Designing a minibinder against a cyanobacterial DUF1311 domain-containing protein

The target sequence: MQWDQSILGITALLIGSAMYLNVPTQAQSNRPPIDNQPSNIKIDCQNPRSQFDLNFCAAERVKTAEQQLNQAYQRAIAKFKGTPQEAQLIAAQSAWTKFRDADCAFVRDRFKGGSMAPMVYSSCIARLSQQRRQELLSYLTETGL

The starting binder, 66 residues long: MDPFDLQFRAAARRLKEIEEKGSAELERRLGADFTLSDRSLAYLRRRSPELSPAQREIFRRVFGRA

The predicted pose of the binder on its target:
Amino acid sequence: MQWDQSILGITALLIGSAMYLNVPTQAQSNRPPIDNQPSNIKIDCQNPRSQFDLNFCAAERVKTAEQQLNQAYQRAIAKFKGTPQEAQLIAAQSAWTKFRDADCAFVRDRFKGGSMAPMVYSSCIARLSQQRRQELLSYLTETGL
Amino acid sequence: MDPFDLQFRAAARRLKEIEEKGSAELERRLGADFTLSDRSLAYLRRRSPELSPAQREIFRRVFGRA
């Protein structure tokens, strides 16, 4: 039997099995019983009523901002595919992502110890992602060439 | 979206509800639902003129100790 990379792959599968098994573990049983809320676990982001609601709604805006950013990124990559600029854009996006995450962690940690910190982090991520999206979209127009 | 502005608007909606219903329980819940840092309190105090007189009094009762 071949011993080398196959064994590493099996080890990775065992780690993946742990992620596969994270569905109803005892460690997650001490989470607040959000599933039992009468509102059917729905937060009205048009009318948030608590800091918890505000934090949740900011996280939802991150999902949208990141989906839009990824769409702009994929369009920009496709435009430069097969050119030297493709590799440059890949490297630039990687560096930018590291910057965004670090910058927003710094901003968040100025609110450390408060319940607002998650909303501050998410708002920062969404804002920077929206700005980066606009930059990437500019590469698709004649002025962004 | 300014986090302080979002927090103020959410708190203001709750203050309006408390003003309309006059409920001591809603007042207690407001304090539990918003654990405000000194920075958040300073921001909300600067915007308190946007509240009605009754809402400002509720705000002072719930958050004004500190």

The site has two parts. One is a target loop running from Asn47 to Ser50, with the helical residues Gln51, Leu54 and Arg61 beyond it. The other stretches from Arg110 and Phe111 through a glycine-rich loop to Met116 and the following helix. The starting binder lays its first helix across both, with Phe4 against target Phe111 and Met116, and Glu17 paired with target Arg49. All structures and outcomes here come from a structural model, so they are plausible predictions that no experiment has checked.

Mutant 1. With asparagine in place of Ser37 and glutamate in place of Ser40, the binder is superior to the start by the score. Ser37, in a loop, has no steady contact, whereas Asn37 hydrogen-bonds to the backbone of target Lys112 and rests on Gly114. In the third helix, Ser40 only grazes target Met116, but Glu40 packs against it. Longer side chains probably help span the gap, though their separate contributions are unknown. Both changes are kept.

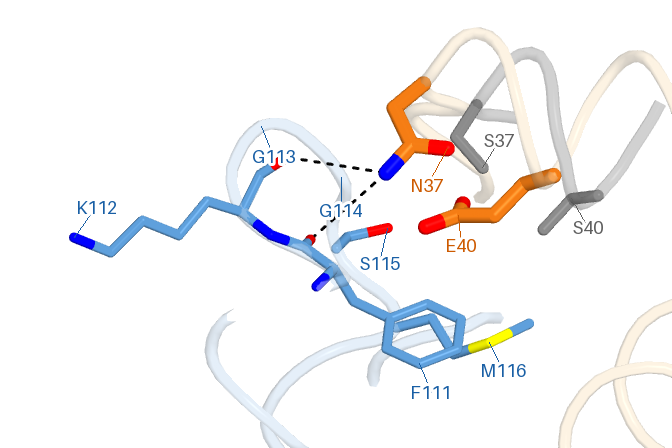
Asparagine in place of Ser37 and glutamate in place of Ser40 beside target Phe111 to Met116, with old side chains gray, new ones orange and target residues blue. These views use one predicted model apiece and draw its polar contacts as dashes; a bond that most other predictions lack is treated as absent in the text.

Mutant 2. Glutamine in place of Leu6, with glutamate in place of both Tyr43 and Gln55, is far inferior by the score to the best design so far. The model finds no reliable binding arrangement. Of the three original residues, only Leu6 has a steady contact, with target Met119. The other changes might disturb the binder's own helices, but the contacts cannot identify the cause.

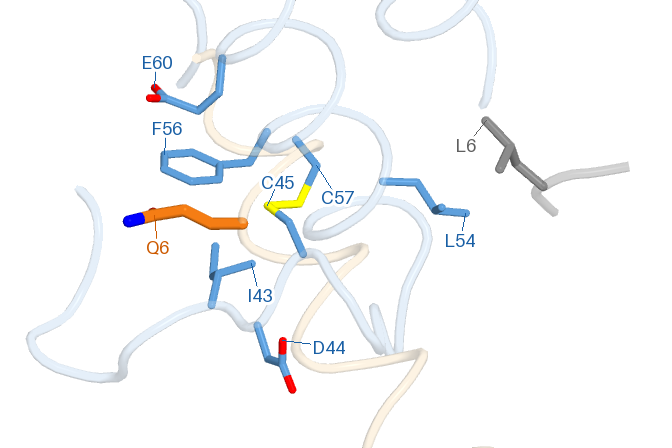
Glutamine in place of Leu6, overlaid on the earlier pose, with target residues including Leu54, Phe56 and Glu60.

Mutant 3. Lysine in place of Arg13, proline in place of Glu17 and tyrosine in place of Phe34 make a design far inferior by the score, with no dependable pose. All three original residues touch the target stretch from Asn47 to Gln51. Proline cannot replace the salt bridge to target Arg49 and tends to break helices, making it a plausible suspect.

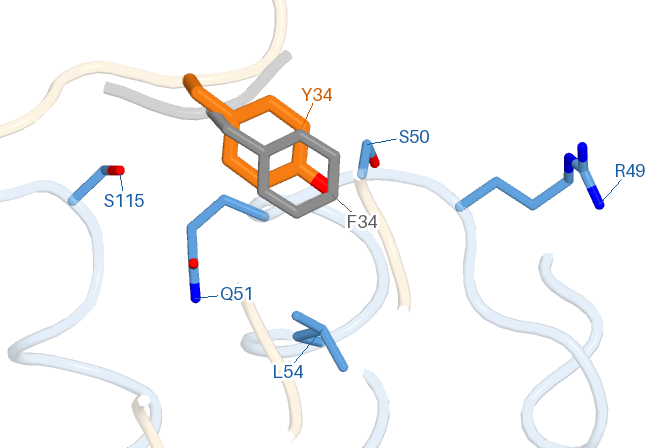
Tyrosine in place of Phe34 near target Arg49, Ser50, Gln51 and Leu54.

Mutant 4. This mutant has tyrosine in place of Ala10, lysine in place of Glu17 and leucine in place of Phe34, and by the score it is much inferior. Tyr10 adds packing on target Pro48 to Ser50 and a hydrogen bond to the Arg49 backbone. However, Lys17 loses the salt bridge, Leu34 retains only target Gln51, and binder Arg14 loses its own bond to that backbone. The new contacts apparently cannot make up for those displaced.

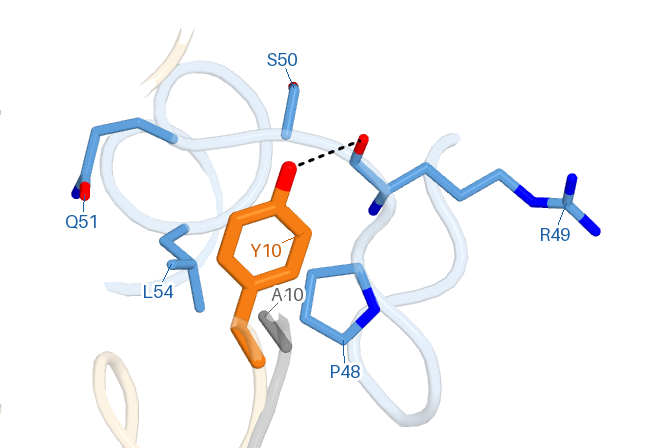
Tyrosine in place of Ala10 among target Pro48 to Gln51 and Leu54.

Mutant 5. Tyrosine in place of Leu6, glycine in place of Ala10 and leucine in place of Phe34 prove inferior by a wide margin in the score. No pose is trustworthy. Glycine removes the methyl group that meets target Leu54 and may loosen the first helix, while the other changes alter side chains that rest on target Met119 and Arg49 to Gln51.

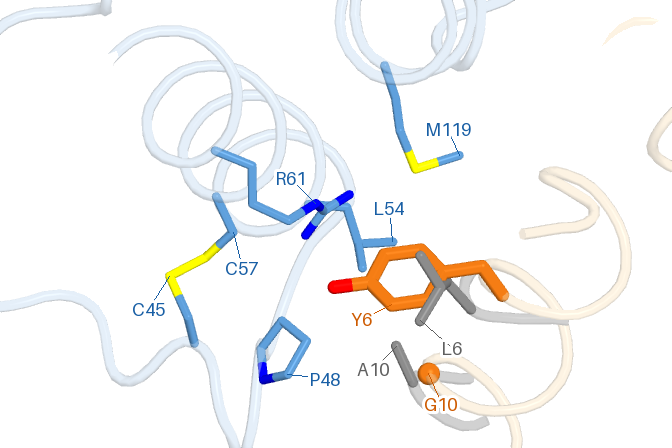
Tyrosine in place of Leu6 and glycine in place of Ala10 near target Leu54, Arg61 and Met119.

Mutant 6. With threonine in place of Met1, aspartate in place of Glu17 and tyrosine in place of Asn37, the score is far inferior, and the binder cannot be placed with confidence. Met1 has only glancing contacts to lose. Aspartate keeps the charge but may be too short for target Arg49, and tyrosine may not suit the spot where Asn37 bonds to the target backbone.

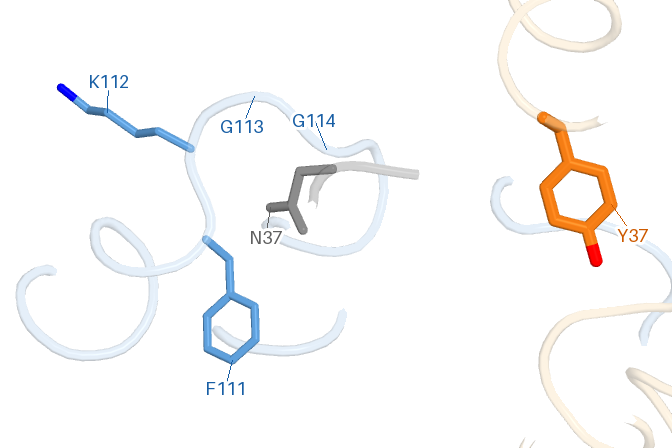
Tyrosine in place of Asn37, overlaid on the earlier pose, beside target Phe111 to Gly114.

Mutant 7. Glutamine in place of Met1, glutamate in place of Gln7 and lysine in place of Glu17 also give a greatly inferior score and an uncertain pose. Gln7 hydrogen-bonds to target Gln51 and packs on Met116, a partly nonpolar setting that may resist a charge. Lys17 again puts a positive group where target Arg49 had an acidic partner.

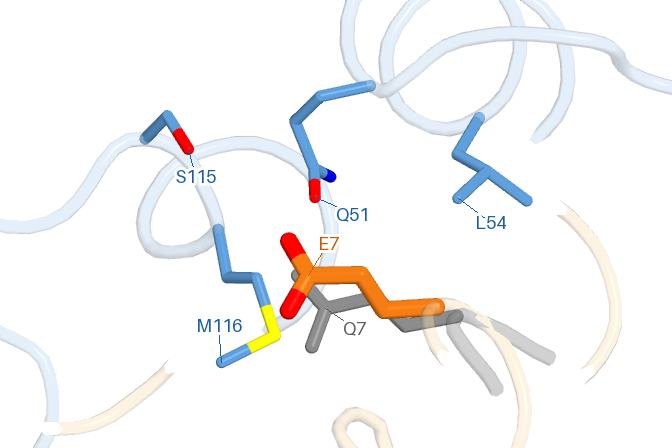
Glutamate in place of Gln7 near target Gln51, Leu54, Ser115 and Met116.

Mutant 8. Proline in place of Ala24 and glutamate in place of Ala32 leave the score essentially level. Neither position, both in the second helix, touches the target steadily before or after, which fits the outcome. The best design so far remains mutant 1.

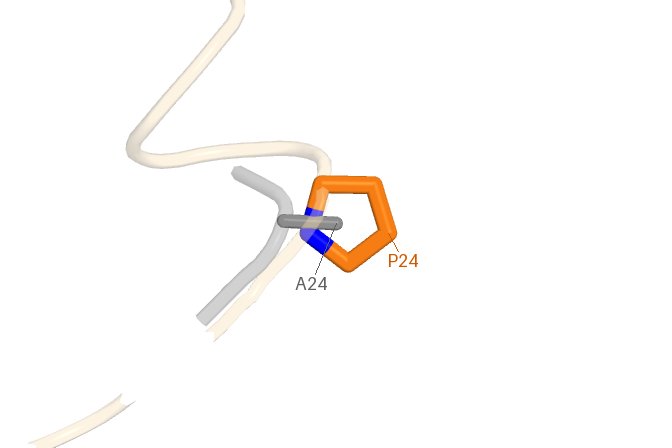
Proline in place of Ala24, with no target residue close enough to draw.

Mutant 9. Glutamine in place of both Leu6 and Thr35 yields a design superior by the score. Gln6 still packs on target Met119, and its amide adds a hydrogen bond to Arg61, so it seems suited to this mixed surface. It is evidently tolerated here, despite its presence in mutant 2. Gln35 keeps one of two backbone bonds to target Ser115. Binder Glu40 gains contact with target Gly114 and a bond to the Ser115 backbone, while Pro3 moves from Met116 and Val120 to Ser123. Both changes carry forward, with the credit undivided.

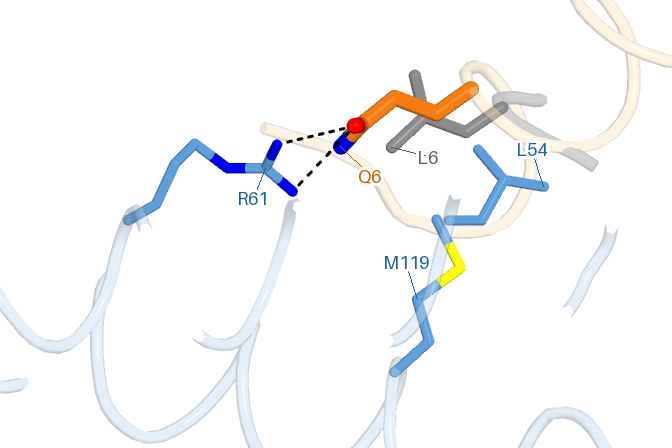
Glutamine in place of Leu6 beside target Leu54, Arg61 and Met119.

Mutant 10. Tyrosine in place of Glu17 and methionine in place of Phe34 are heavily inferior by the score. Tyr17 lies against target Arg49 but cannot form a salt bridge, and Met34 touches Ser50 and Gln51 instead of Arg49 and Ser50. The binder shifts, and its Met1 leaves target Arg61. The original pair may help hold the whole binder in register.

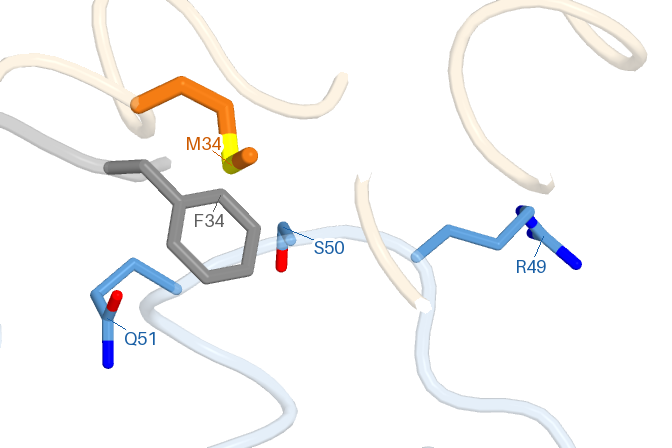
Methionine in place of Phe34 near target Arg49, Ser50 and Gln51, with the old binder overlaid on the new pose.

Mutant 11. Leucine in place of Gln6, glutamine in place of Arg14 and serine in place of Glu40 give an inferior score. Leu6 keeps target Met119 but loses the bond to Arg61. Gln14 merely brushes target Arg49, and Ser40 gives up the backbone bonds to Ser115 and Met116. Losing hydrogen bonds at three places is a likely explanation.

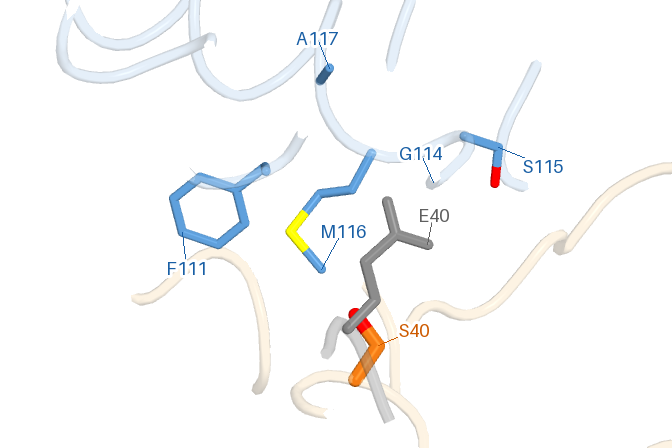
Serine in place of Glu40 beside target Phe111 and Gly114 to Ala117.

Mutant 12. With glutamine in place of Arg14 and proline in place of Asn37, the design is far inferior by the score and has no credible pose. Asn37 by now only skims target Gly113 and Gly114. Since mutant 11 still docks with Gln14, proline may be distorting the binder's loop, although the backgrounds differ.

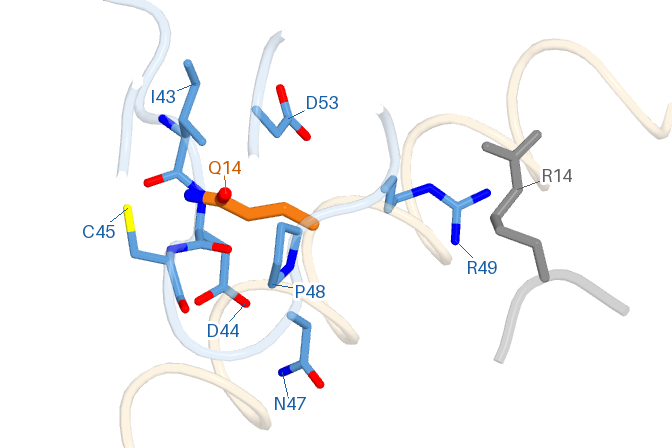
Glutamine in place of Arg14, overlaid on the earlier pose, near target Asn47, Pro48, Arg49 and Asp53.

Mutant 13. Isoleucine in place of Ala11, alanine in place of Lys21 and glutamate in place of Ala32 come out superior by the score. None touches the target steadily, before or after. Elsewhere, binder Arg13 gains a hydrogen bond to target Asn47, and Phe34 gains contact with Leu54 as Ala10 loses it. The effect may act through the binder's own packing, but the contacts do not settle this. All three changes join the best design so far.

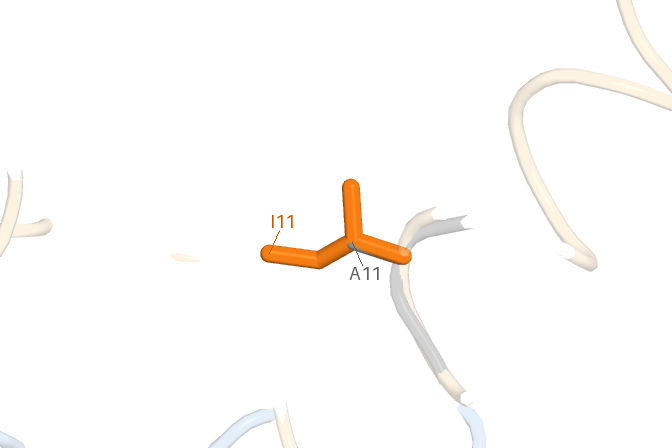
Isoleucine in place of Ala11, with no target residue within drawing range.

Mutant 14. Isoleucine in place of Arg13, glutamate in place of Arg39 and tryptophan in place of Glu40 are far inferior by the score. Ile13 loses the bonds to target Asn47 and the Pro48 backbone. Glu39 removes a like-charge pairing with target Arg110, but also the bond to its backbone. Trp40 packs on target Phe111, Met116 and Val120 while forfeiting two backbone bonds. Greater nonpolar contact seems a poor trade for these polar anchors.

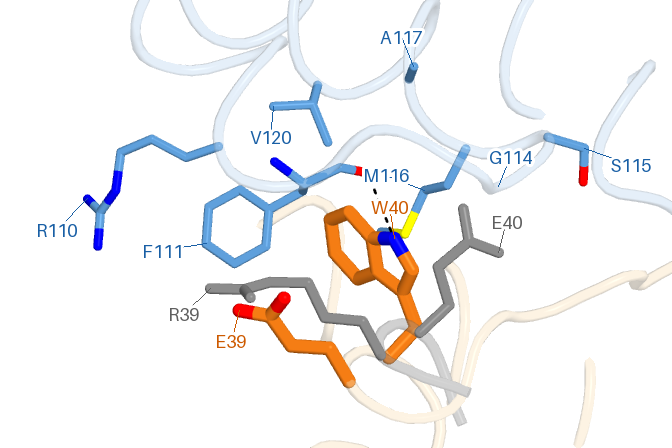
Tryptophan in place of Glu40 and glutamate in place of Arg39 near target Arg110, Phe111, Met116 and Val120.

Mutant 15. Leucine in place of Arg14 and lysine in place of Leu36 leave the design inferior by the score. Position 36 only grazes target Gln51 and Ser115 either way. Leu14 still packs on target Arg49 but cannot bond to its backbone, and binder Arg13 loses its bond to Asn47. Those bonds may be worth more than relief from neighboring positive charges.

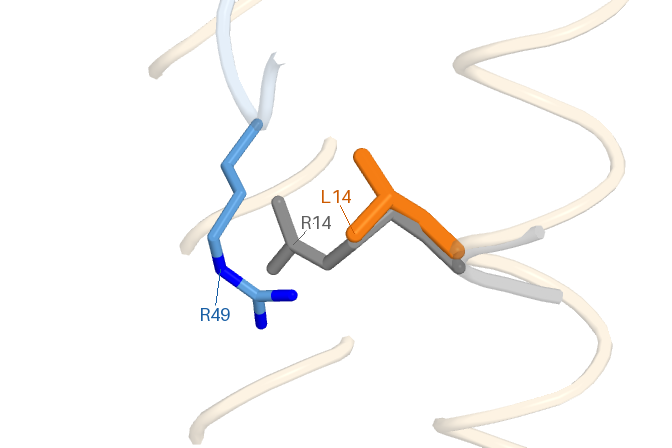
Leucine in place of Arg14 beside target Arg49.

Mutant 16. Aspartate in place of both Gln7 and Arg14, with glycine in place of Phe34, is greatly inferior by the score, and no convincing pose emerges. The short aspartates replace residues that bond to target Gln51 and the Arg49 backbone. Glycine removes the ring that covers Arg49 to Gln51 and Leu54. Any of these losses could matter.

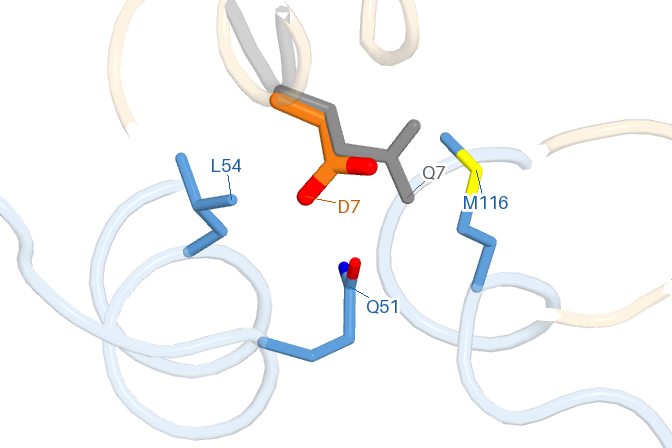
Aspartate in place of Gln7, overlaid on the earlier pose, near target Gln51, Leu54 and Met116.

The overall best is mutant 13, which is far superior to the start by the score and has a confidently predicted interface. It carries the new residues Gln6, Ile11, Ala21, Glu32, Gln35, Asn37 and Glu40.

Its sequence: MDPFDQQFRAIARRLKEIEEAGSAELERRLGEDFQLNDRELAYLRRRSPELSPAQREIFRRVFGRA

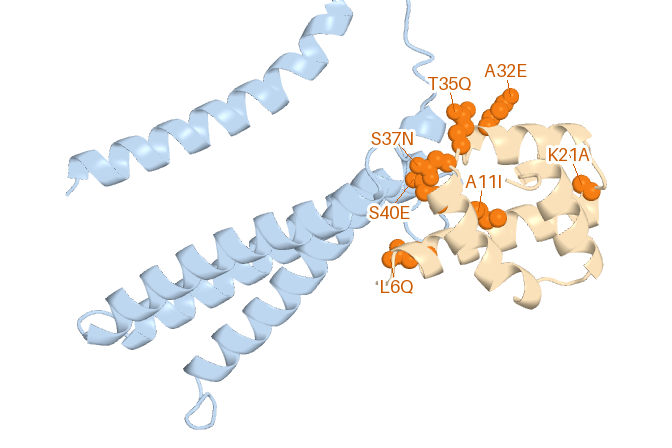
The final complex, with the target pale blue, the binder pale orange and side chains that differ from the start as orange spheres.

Around target Asn47 to Leu54, the predictions favor long hydrogen-bond donors at binder positions 13 and 14, glutamate at 17 opposite Arg49, and phenylalanine at 34. Binder Gln7 and the backbone of Asp33 hold target Gln51. Across the rest of the site, they favor Phe4 on target Phe111 and Met116, an amide at 6 that reaches Arg61 while lying on Met119, Arg39 at the Arg110 backbone, and Glu40 at the Ser115 and Met116 backbone.

The predictions discourage giving up these hydrogen bonds for bulk, or replacing an arginine merely because it sits near another. They also argue against removing the salt bridge, shrinking Phe34, or putting proline at 17 or 37. Because every mutant combines changes, these preferences describe patterns more firmly than single residues.